# Fitting a nanobody to the helices of an isomerase

An aspartate stood out on our target, an isomerase from Actinomycetes: a negative charge in a helical patch rich in alanine and leucine. The structures and binding effects that follow, however plausible, were computed and not measured.

The target sequence: MPQITVQYPAALAVGFDRRGFALAAHAAASDLISSALEGFKTRFLVLDETVVGDGNPNSHMLHAIVDILPGRPEELKTRLGKLVLGLLEAHLTIPSAYSVQVTTEIRELHRYHQRVLP

The starting nanobody: QVQLVESGGGLVQPGGSLRLSCAASRSLSGLALVGWYRQAPGKERESVASHYIRFFIDYADSVKGRFTISRDNAKNTVYLQMNSLKPEDTAVYYCTTIDLKNGARSWGQGTQVTVSS

Modelled complex:
Amino acid sequence: MPQITVQYPAALAVGFDRRGFALAAHAAASDLISSALEGFKTRFLVLDETVVGDGNPNSHMLHAIVDILPGRPEELKTRLGKLVLGLLEAHLTIPSAYSVQVTTEIRELHRYHQRVLP
Amino acid sequence: QVQLVESGGGLVQPGGSLRLSCAASRSLSGLALVGWYRQAPGKERESVASHYIRFFIDYADSVKGRFTISRDNAKNTVYLQMNSLKPEDTAVYYCTTIDLKNGARSWGQGTQVTVSS
Repeated sequence: MPQITVQYPAALAVGFDRRGFALAAHAAASDLISSALEGFKTRFLVLDETVVGDGNPNSHMLHAIVDILPGRPEELKTRLGKLVLGLLEAHLTIPSAYSVQVTTEIRELHRYHQRVLP
Repeated sequence: QVQLVESGGGLVQPGGSLRLSCAASRSLSGLALVGWYRQAPGKERESVASHYIRFFIDYADSVKGRFTISRDNAKNTVYLQMNSLKPEDTAVYYCTTIDLKNGARSWGQGTQVTVSS
């Protein structure tokens, strides 16, 4: 059930180990929040254009949204956010010329439903 | 795959201390998590302490203030210092890791800790 969405600019794609991030995040977060590994789903959305602050072309961003079922304590959600943030950082190789703001947000799913097919 | 070898278990009286060691076959910097789980007879395996490398340390409520996880990166070794031991801490203690690149989990063979008079 955890849904992870990562939005990143094309400029960061070469240095971003997306599959490695997803696999590590699924395993570590499954442990942290006691959620079955099989329910974790991560998608990556590459962005054609981004503008950060004053528009400096070397200023970039990367943002992850982690959607989980409600009911977990606030402290646990804070730790999950820090874990995902750290795993993003560990899977990024950033050119020295760039300044990148890496952010994450934990959200709670509302009225979540699932079927496994076939 | 990471090979993990635990040591330091044994018999100790209530209130005593033990230090567990876990030698990893590779650099700790390539791991997302190093940690300790335990399993008491007739119970499920449960997390005791987790060091999310570069991030934070997380402890089970039942061991907070008594147990400390630490690491020595030069020796590729993770430690669990267990103080003020209680009979309910009796279990087999397992070292575990999660690979940073592919999320693969590895387990050690376990070391017995027995807290008894």

Residues are numbered sequentially along each chain, without an antibody scheme. That aspartate was the target's Asp31, which formed a hydrogen bond with the binder's framework Tyr37 and a salt bridge with its CDR3 Arg105. A script chose the substitutions, and each candidate was compared with the parent sequence, the best design up to then.

## 1. L100P

L100P likely made a far poorer binder than the parent sequence. In CDR3, Leu100 had rested against the target's Ala90 and His91, with a backbone hydrogen bond to His91. The variant could not be placed reliably, perhaps because proline restricts the backbone and has no amide hydrogen to donate.

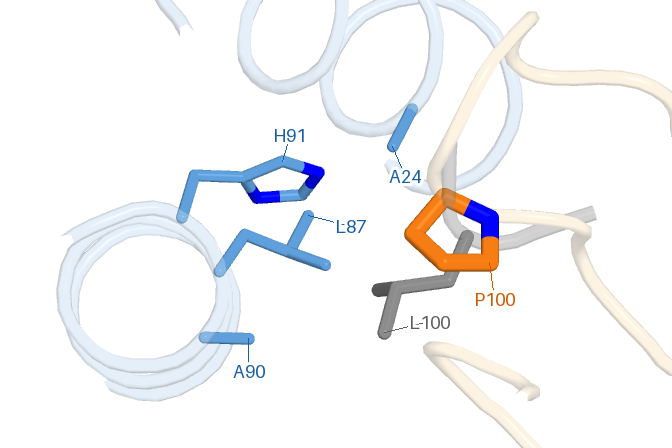
L100P near the target's Ala90 and His91, with the old side chain gray, the new one orange and target residues blue. The close-ups each come from a single predicted structure, whose polar contacts are dashed; a bond that most other predictions lack is treated as absent in the text.

## 2. Y52L/F56M/L100G

Here we modeled Y52L/F56M/L100G, and it appeared to impair binding severely. The pose shifted. In CDR2, Tyr52 and Phe56 had both touched the target's Leu32 and Leu83, and their replacements no longer reached Leu32. Gly100 kept the backbone bond but had no side chain to pack.

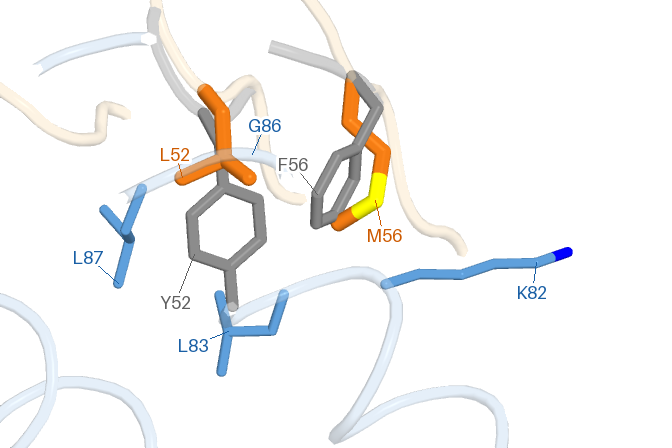
Y52L/F56M near the target's Lys82, Leu83 and Leu87, with the old binder laid onto the new pose.

## 3. L33R/L100S/K101H

L33R/L100S/K101H produced much looser predicted binding than the parent sequence. Yet Arg33, in CDR1, gained a salt bridge to the target's Asp31, and His101 a hydrogen bond to its Asp17. Ser100 kept only the backbone bond, so the new polar contacts may not have repaid the lost leucine packing.

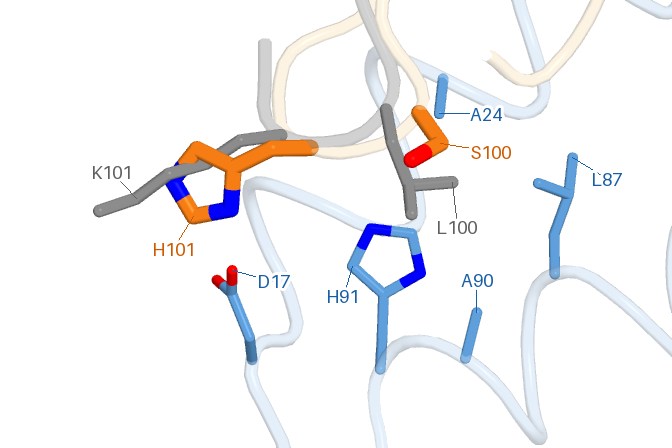
L100S/K101H near the target's Asp17, Ala90 and His91.

## 4. F56Y/D58E/L100F

The F56Y/D58E/L100F variant was dropped, as it was expected to bind far worse. The original residues had touched the target's Leu32, Arg79 and His91, among others. Each replacement was larger, so crowding was possible, but no dependable pose emerged to show it.

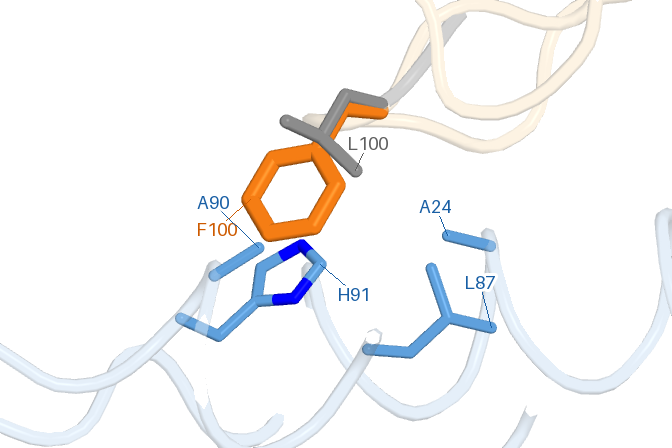
L100F laid onto the earlier pose, near the target's Ala90 and His91.

## 5. D58F/R105K

With D58F/R105K in place, predicted binding fell. Phe58 traded a salt bridge with the target's Arg79 for packing against Arg79 and Lys82, while Lys105 still paired with Asp31. The binder's Tyr52 and Phe56 both lost touch with Leu32, which may have been the real cost.

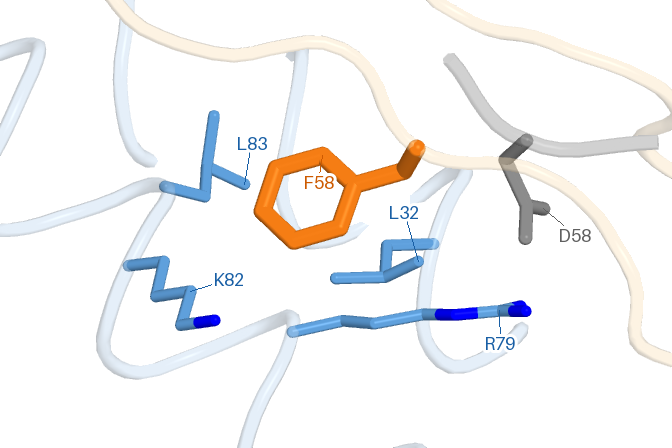
D58F near the target's Arg79 and Lys82.

## 6. F55I/N102W/G103F

F55I/N102W/G103F likely gave a much poorer binder. Phe55 had lain across the target's Leu83, Gly86 and Leu87, while the binder's Asn102 and Gly103 only grazed Leu23 and its surroundings. The placement became uncertain, possibly because CDR3 had no room for the added rings.

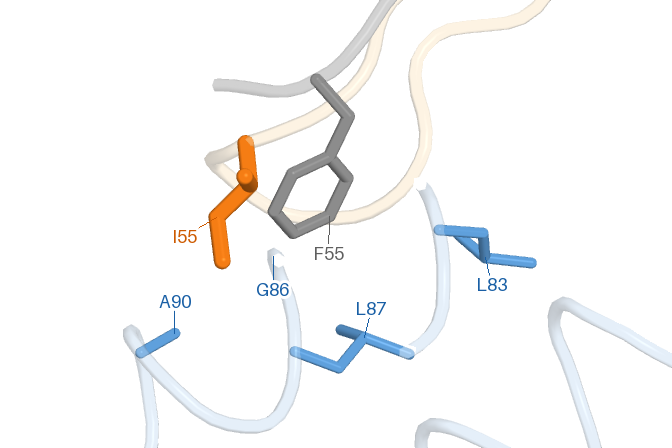
F55I near the target's Leu83, Gly86 and Leu87.

## 7. G103Q

Modeled alone, G103Q appeared to weaken binding greatly and left no trustworthy pose. Gly103 had only brushed the target's Leu23, Ala24 and Ala27. A residue can matter with little contact: glycine probably supplied either clearance from the helix or a backbone turn that other residues resist.

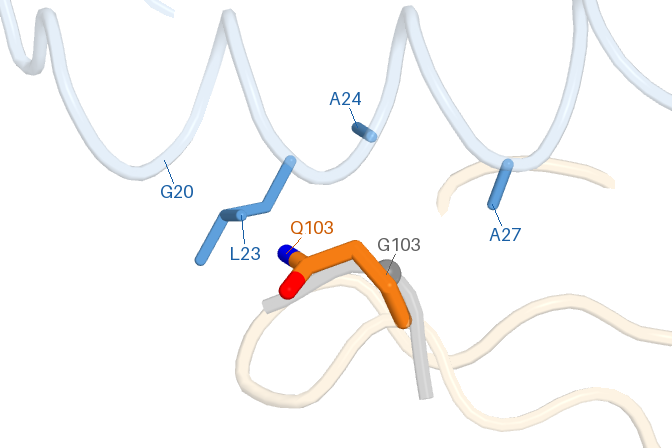
G103Q near the target's Leu23, Ala24 and Ala27.

## 8. Y52R/L100Y/G103R

Against the parent sequence, Y52R/L100Y/G103R produced far looser computed binding and no reliable placement. Arginine put a charge where Tyr52 had met the target's nonpolar Ala28, Leu32 and Leu83. But the binder's Leu100 and Gly103 were gone too, so the cause could not be separated.

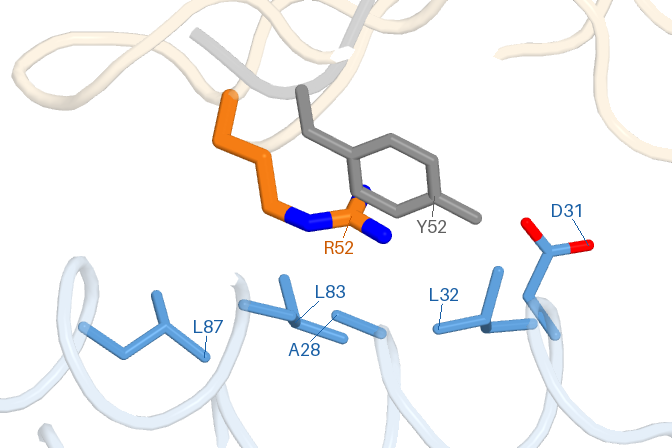
Y52R near the target's Ala28, Leu32 and Leu83.

## 9. F55M/I98T/G103N

The F55M/I98T/G103N variant was set aside, with much worse predicted binding and an unresolved pose. Methionine replaced the ring at binder position 55, and threonine made position 98 more polar where it had touched the target's Ala27. Losing Gly103 might have been enough by itself.

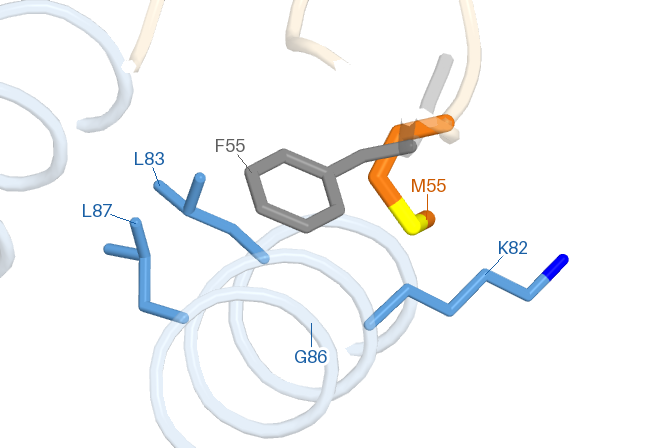
F55M laid onto the earlier pose, near the target's Leu83, Gly86 and Leu87.

## 10. L33V/F56H/G103L

With L33V/F56H/G103L, expected binding fell steeply, and the complex could not be modeled with confidence. Leu33 had hardly reached the target's Asp31, whereas the more polar histidine replaced a ring well seated against Leu32 and Leu83. The binder had also lost Gly103 again.

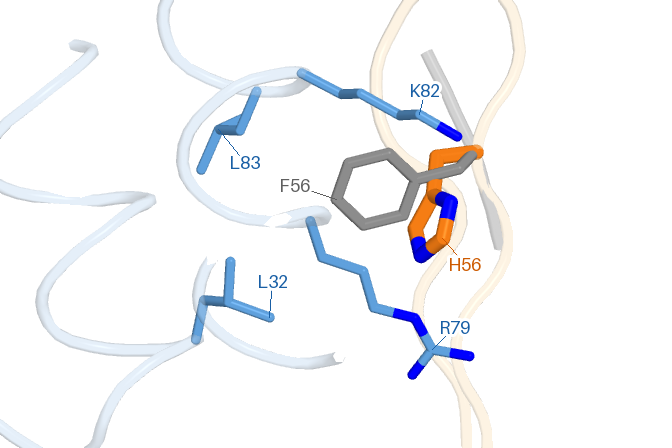
F56H laid onto the earlier pose, near the target's Leu32, Arg79, Lys82 and Leu83.

## 11. D58V/K101R

D58V/K101R likely made a better binder, and it became the parent sequence. Lys101 had only skimmed the target. Arg101 formed a salt bridge with its Asp17, hydrogen-bonded to the Ala90 backbone and leaned on His91, as a broad guanidinium group can. Val58 exchanged the Arg79 salt bridge for packing there. The arginine was a plausible source of the gain, though neither substitution was tried alone.

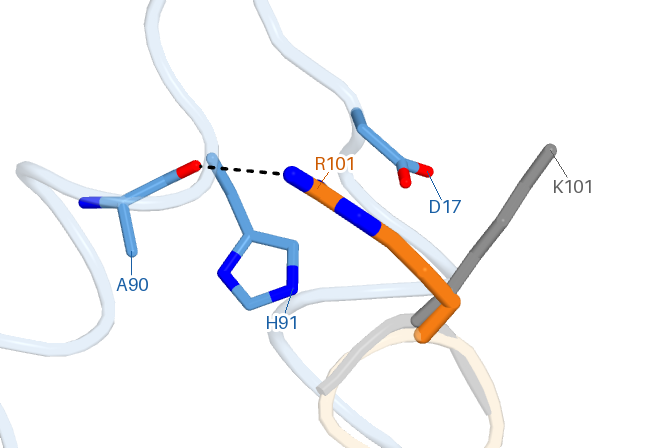
K101R near the target's Asp17, Ala90 and His91.

## 12. Y52K/F56K/R101V

We next modeled Y52K/F56K/R101V, which appeared to damage binding badly and yielded no credible pose. By now Tyr52 also hydrogen-bonded to the target's Asp31 and Leu32 backbone. Lysines probably suited neither the leucines nor the positive Arg79 and Lys82, and valine could not pair with Asp17.

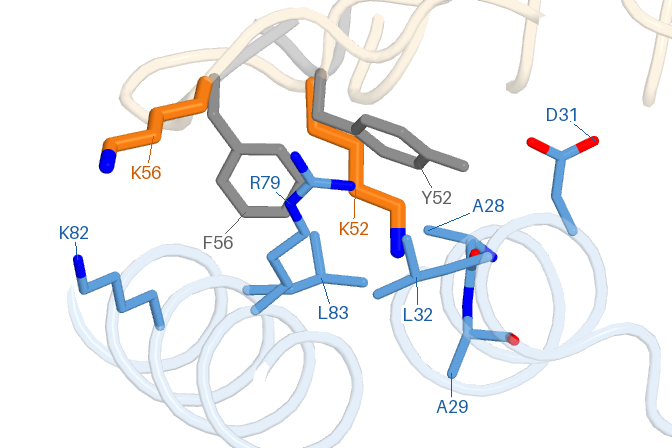
Y52K/F56K laid onto the earlier pose, near the target's Asp31, Leu32, Arg79 and Leu83.

## 13. Y52Q/F56L

Y52Q/F56L produced much looser predicted binding than the parent sequence. Gln52 retained only the target's Leu83, losing the hydrogen bonds, and Leu56 gave up Leu32 and Lys82. New contacts from the binder's Ile53 and Arg54 around Gly86 apparently could not replace the aromatic pair.

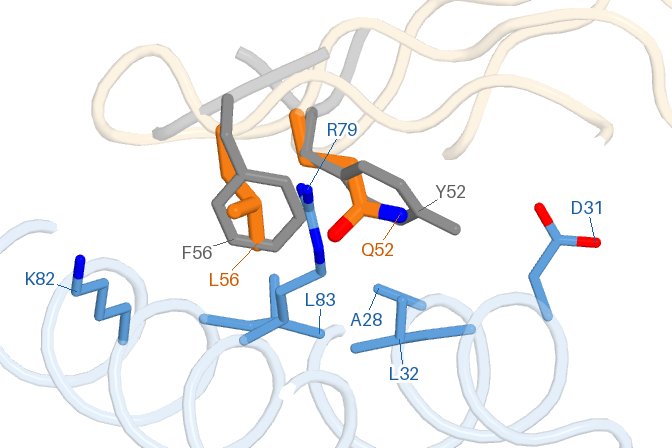
Y52Q/F56L near the target's Asp31, Leu32, Arg79 and Leu83.

## 14. L33M/R54G/I57D

The L33M/R54G/I57D variant was kept as the parent sequence, since it was predicted to bind better. None of the new residues touched the target more than lightly. However, the binder's Ile53 settled onto Gly86 and Leu87 as Phe55 left Gly86, and Tyr52 moved its packing from Ala28 to Asp31. CDR2 may have seated better, and its more negative charge may have suited the target's Arg79 and Lys82.

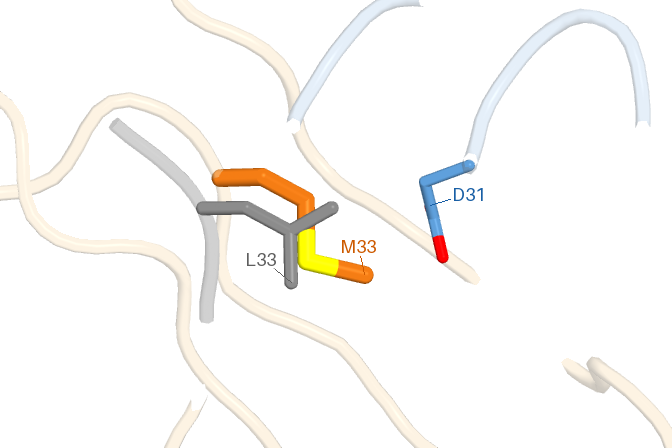
L33M near the target's Asp31.

## 15. I53A/G54Q/R101I

With I53A/G54Q/R101I in place, computed binding fell sharply. Ala53 lost the packing against the target's Gly86 and Leu87, Gln54 found no lasting contact, and Ile101 lost the hydrogen bond to the Ala90 backbone. The binder's Phe55 returned to Gly86, seemingly to little benefit.

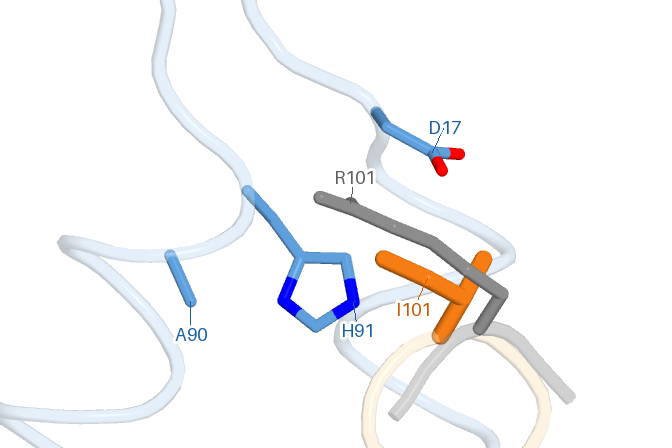
R101I near the target's Asp17, Ala90 and His91.

## 16. F55D

F55D likely improved the binder, and it was carried forward. By this stage Phe55 had no steady contact with the target, and neither did Asp55, so the contacts did not explain the gain. An exposed position may simply have favored a charge over a nonpolar ring.

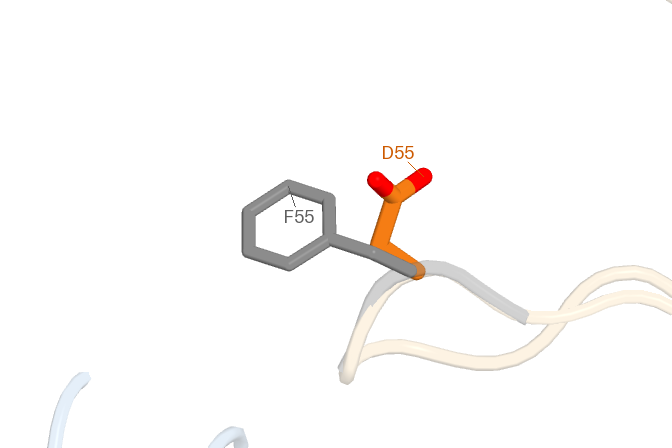
F55D, with no target residue close enough to be drawn.

## 17. D57S

In the model, D57S appeared to leave binding about the same, so the parent sequence stayed. Both side chains only brushed the target's Arg79, suggesting that a charge at binder position 57 mattered little.

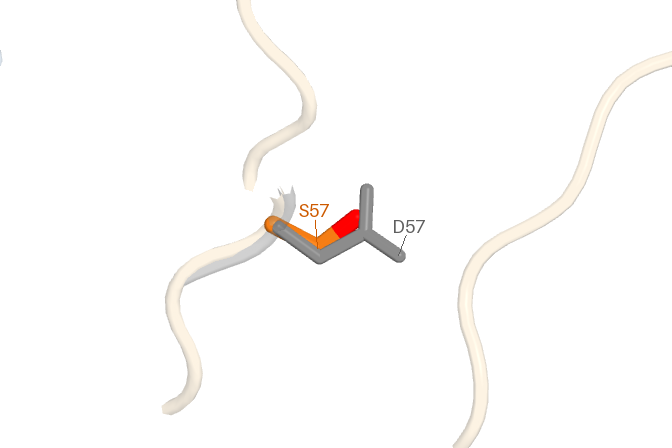
D57S, with no target residue near enough to be shown.

## 18. I53L/G54S/L100V

I53L/G54S/L100V produced looser predicted binding than the parent sequence. Leu53 added a contact with the target's Leu83, while Ser54 made no steady one. Val100 kept the backbone bond but lost the packing against Ala90 and His91, a plausible cost of its shorter side chain.

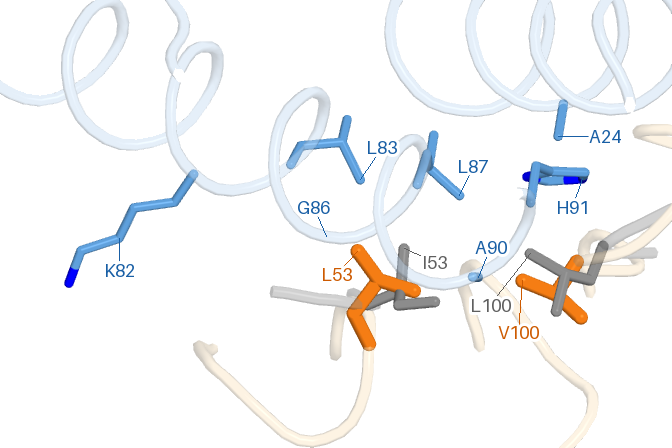
I53L/L100V near the target's Leu83, Leu87, Ala90 and His91.

## What this target wanted

The best design was candidate 16, carrying L33M/R54G/F55D/I57D/D58V/K101R. It had a confidently modeled interface and was predicted to bind far better than the start.

Its sequence: QVQLVESGGGLVQPGGSLRLSCAASRSLSGLAMVGWYRQAPGKERESVASHYIGDFDVYADSVKGRFTISRDNAKNTVYLQMNSLKPEDTAVYYCTTIDLRNGARSWGQGTQVTVSS

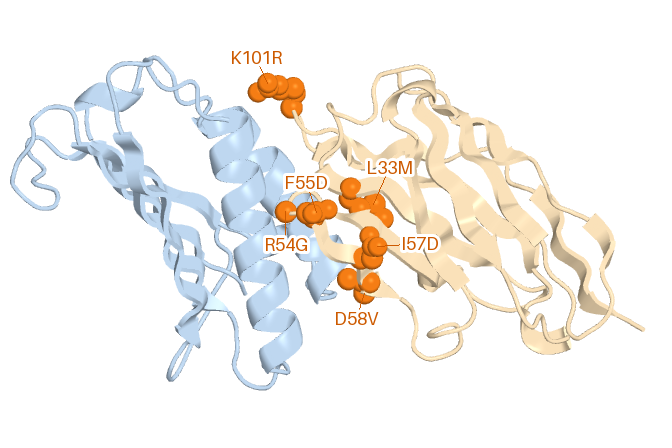
The final complex, with the target pale blue, the binder pale orange and side chains that differ from the start as orange spheres.

In CDR2, the predictions favored aromatic Tyr52 and Phe56 over the target's Leu32 and Leu83, although these were only ever replaced alongside other residues. Nonpolar Ile53 covered Gly86 and Leu87, and Val58 met Arg79. Once binder position 55 had left the interface, aspartate was preferred to phenylalanine there, while position 57 accepted aspartate or serine.

In CDR3, they favored Leu100 against the target's Ala90 and His91, nonpolar Ile98 against Ala27 and Ala28, and glycine at binder position 103. The target's acidic residues called for positive charges and hydrogen bonds: Arg101 for Asp17, and Arg105, Tyr37 and Tyr52 for Asp31.

The predictions argued against proline at binder position 100 and glutamine at 103, and every other candidate that replaced Leu100, Gly103 or the aromatic pair also fared worse. Above all, they favored adding polar contacts only while the packing against the helices stayed intact.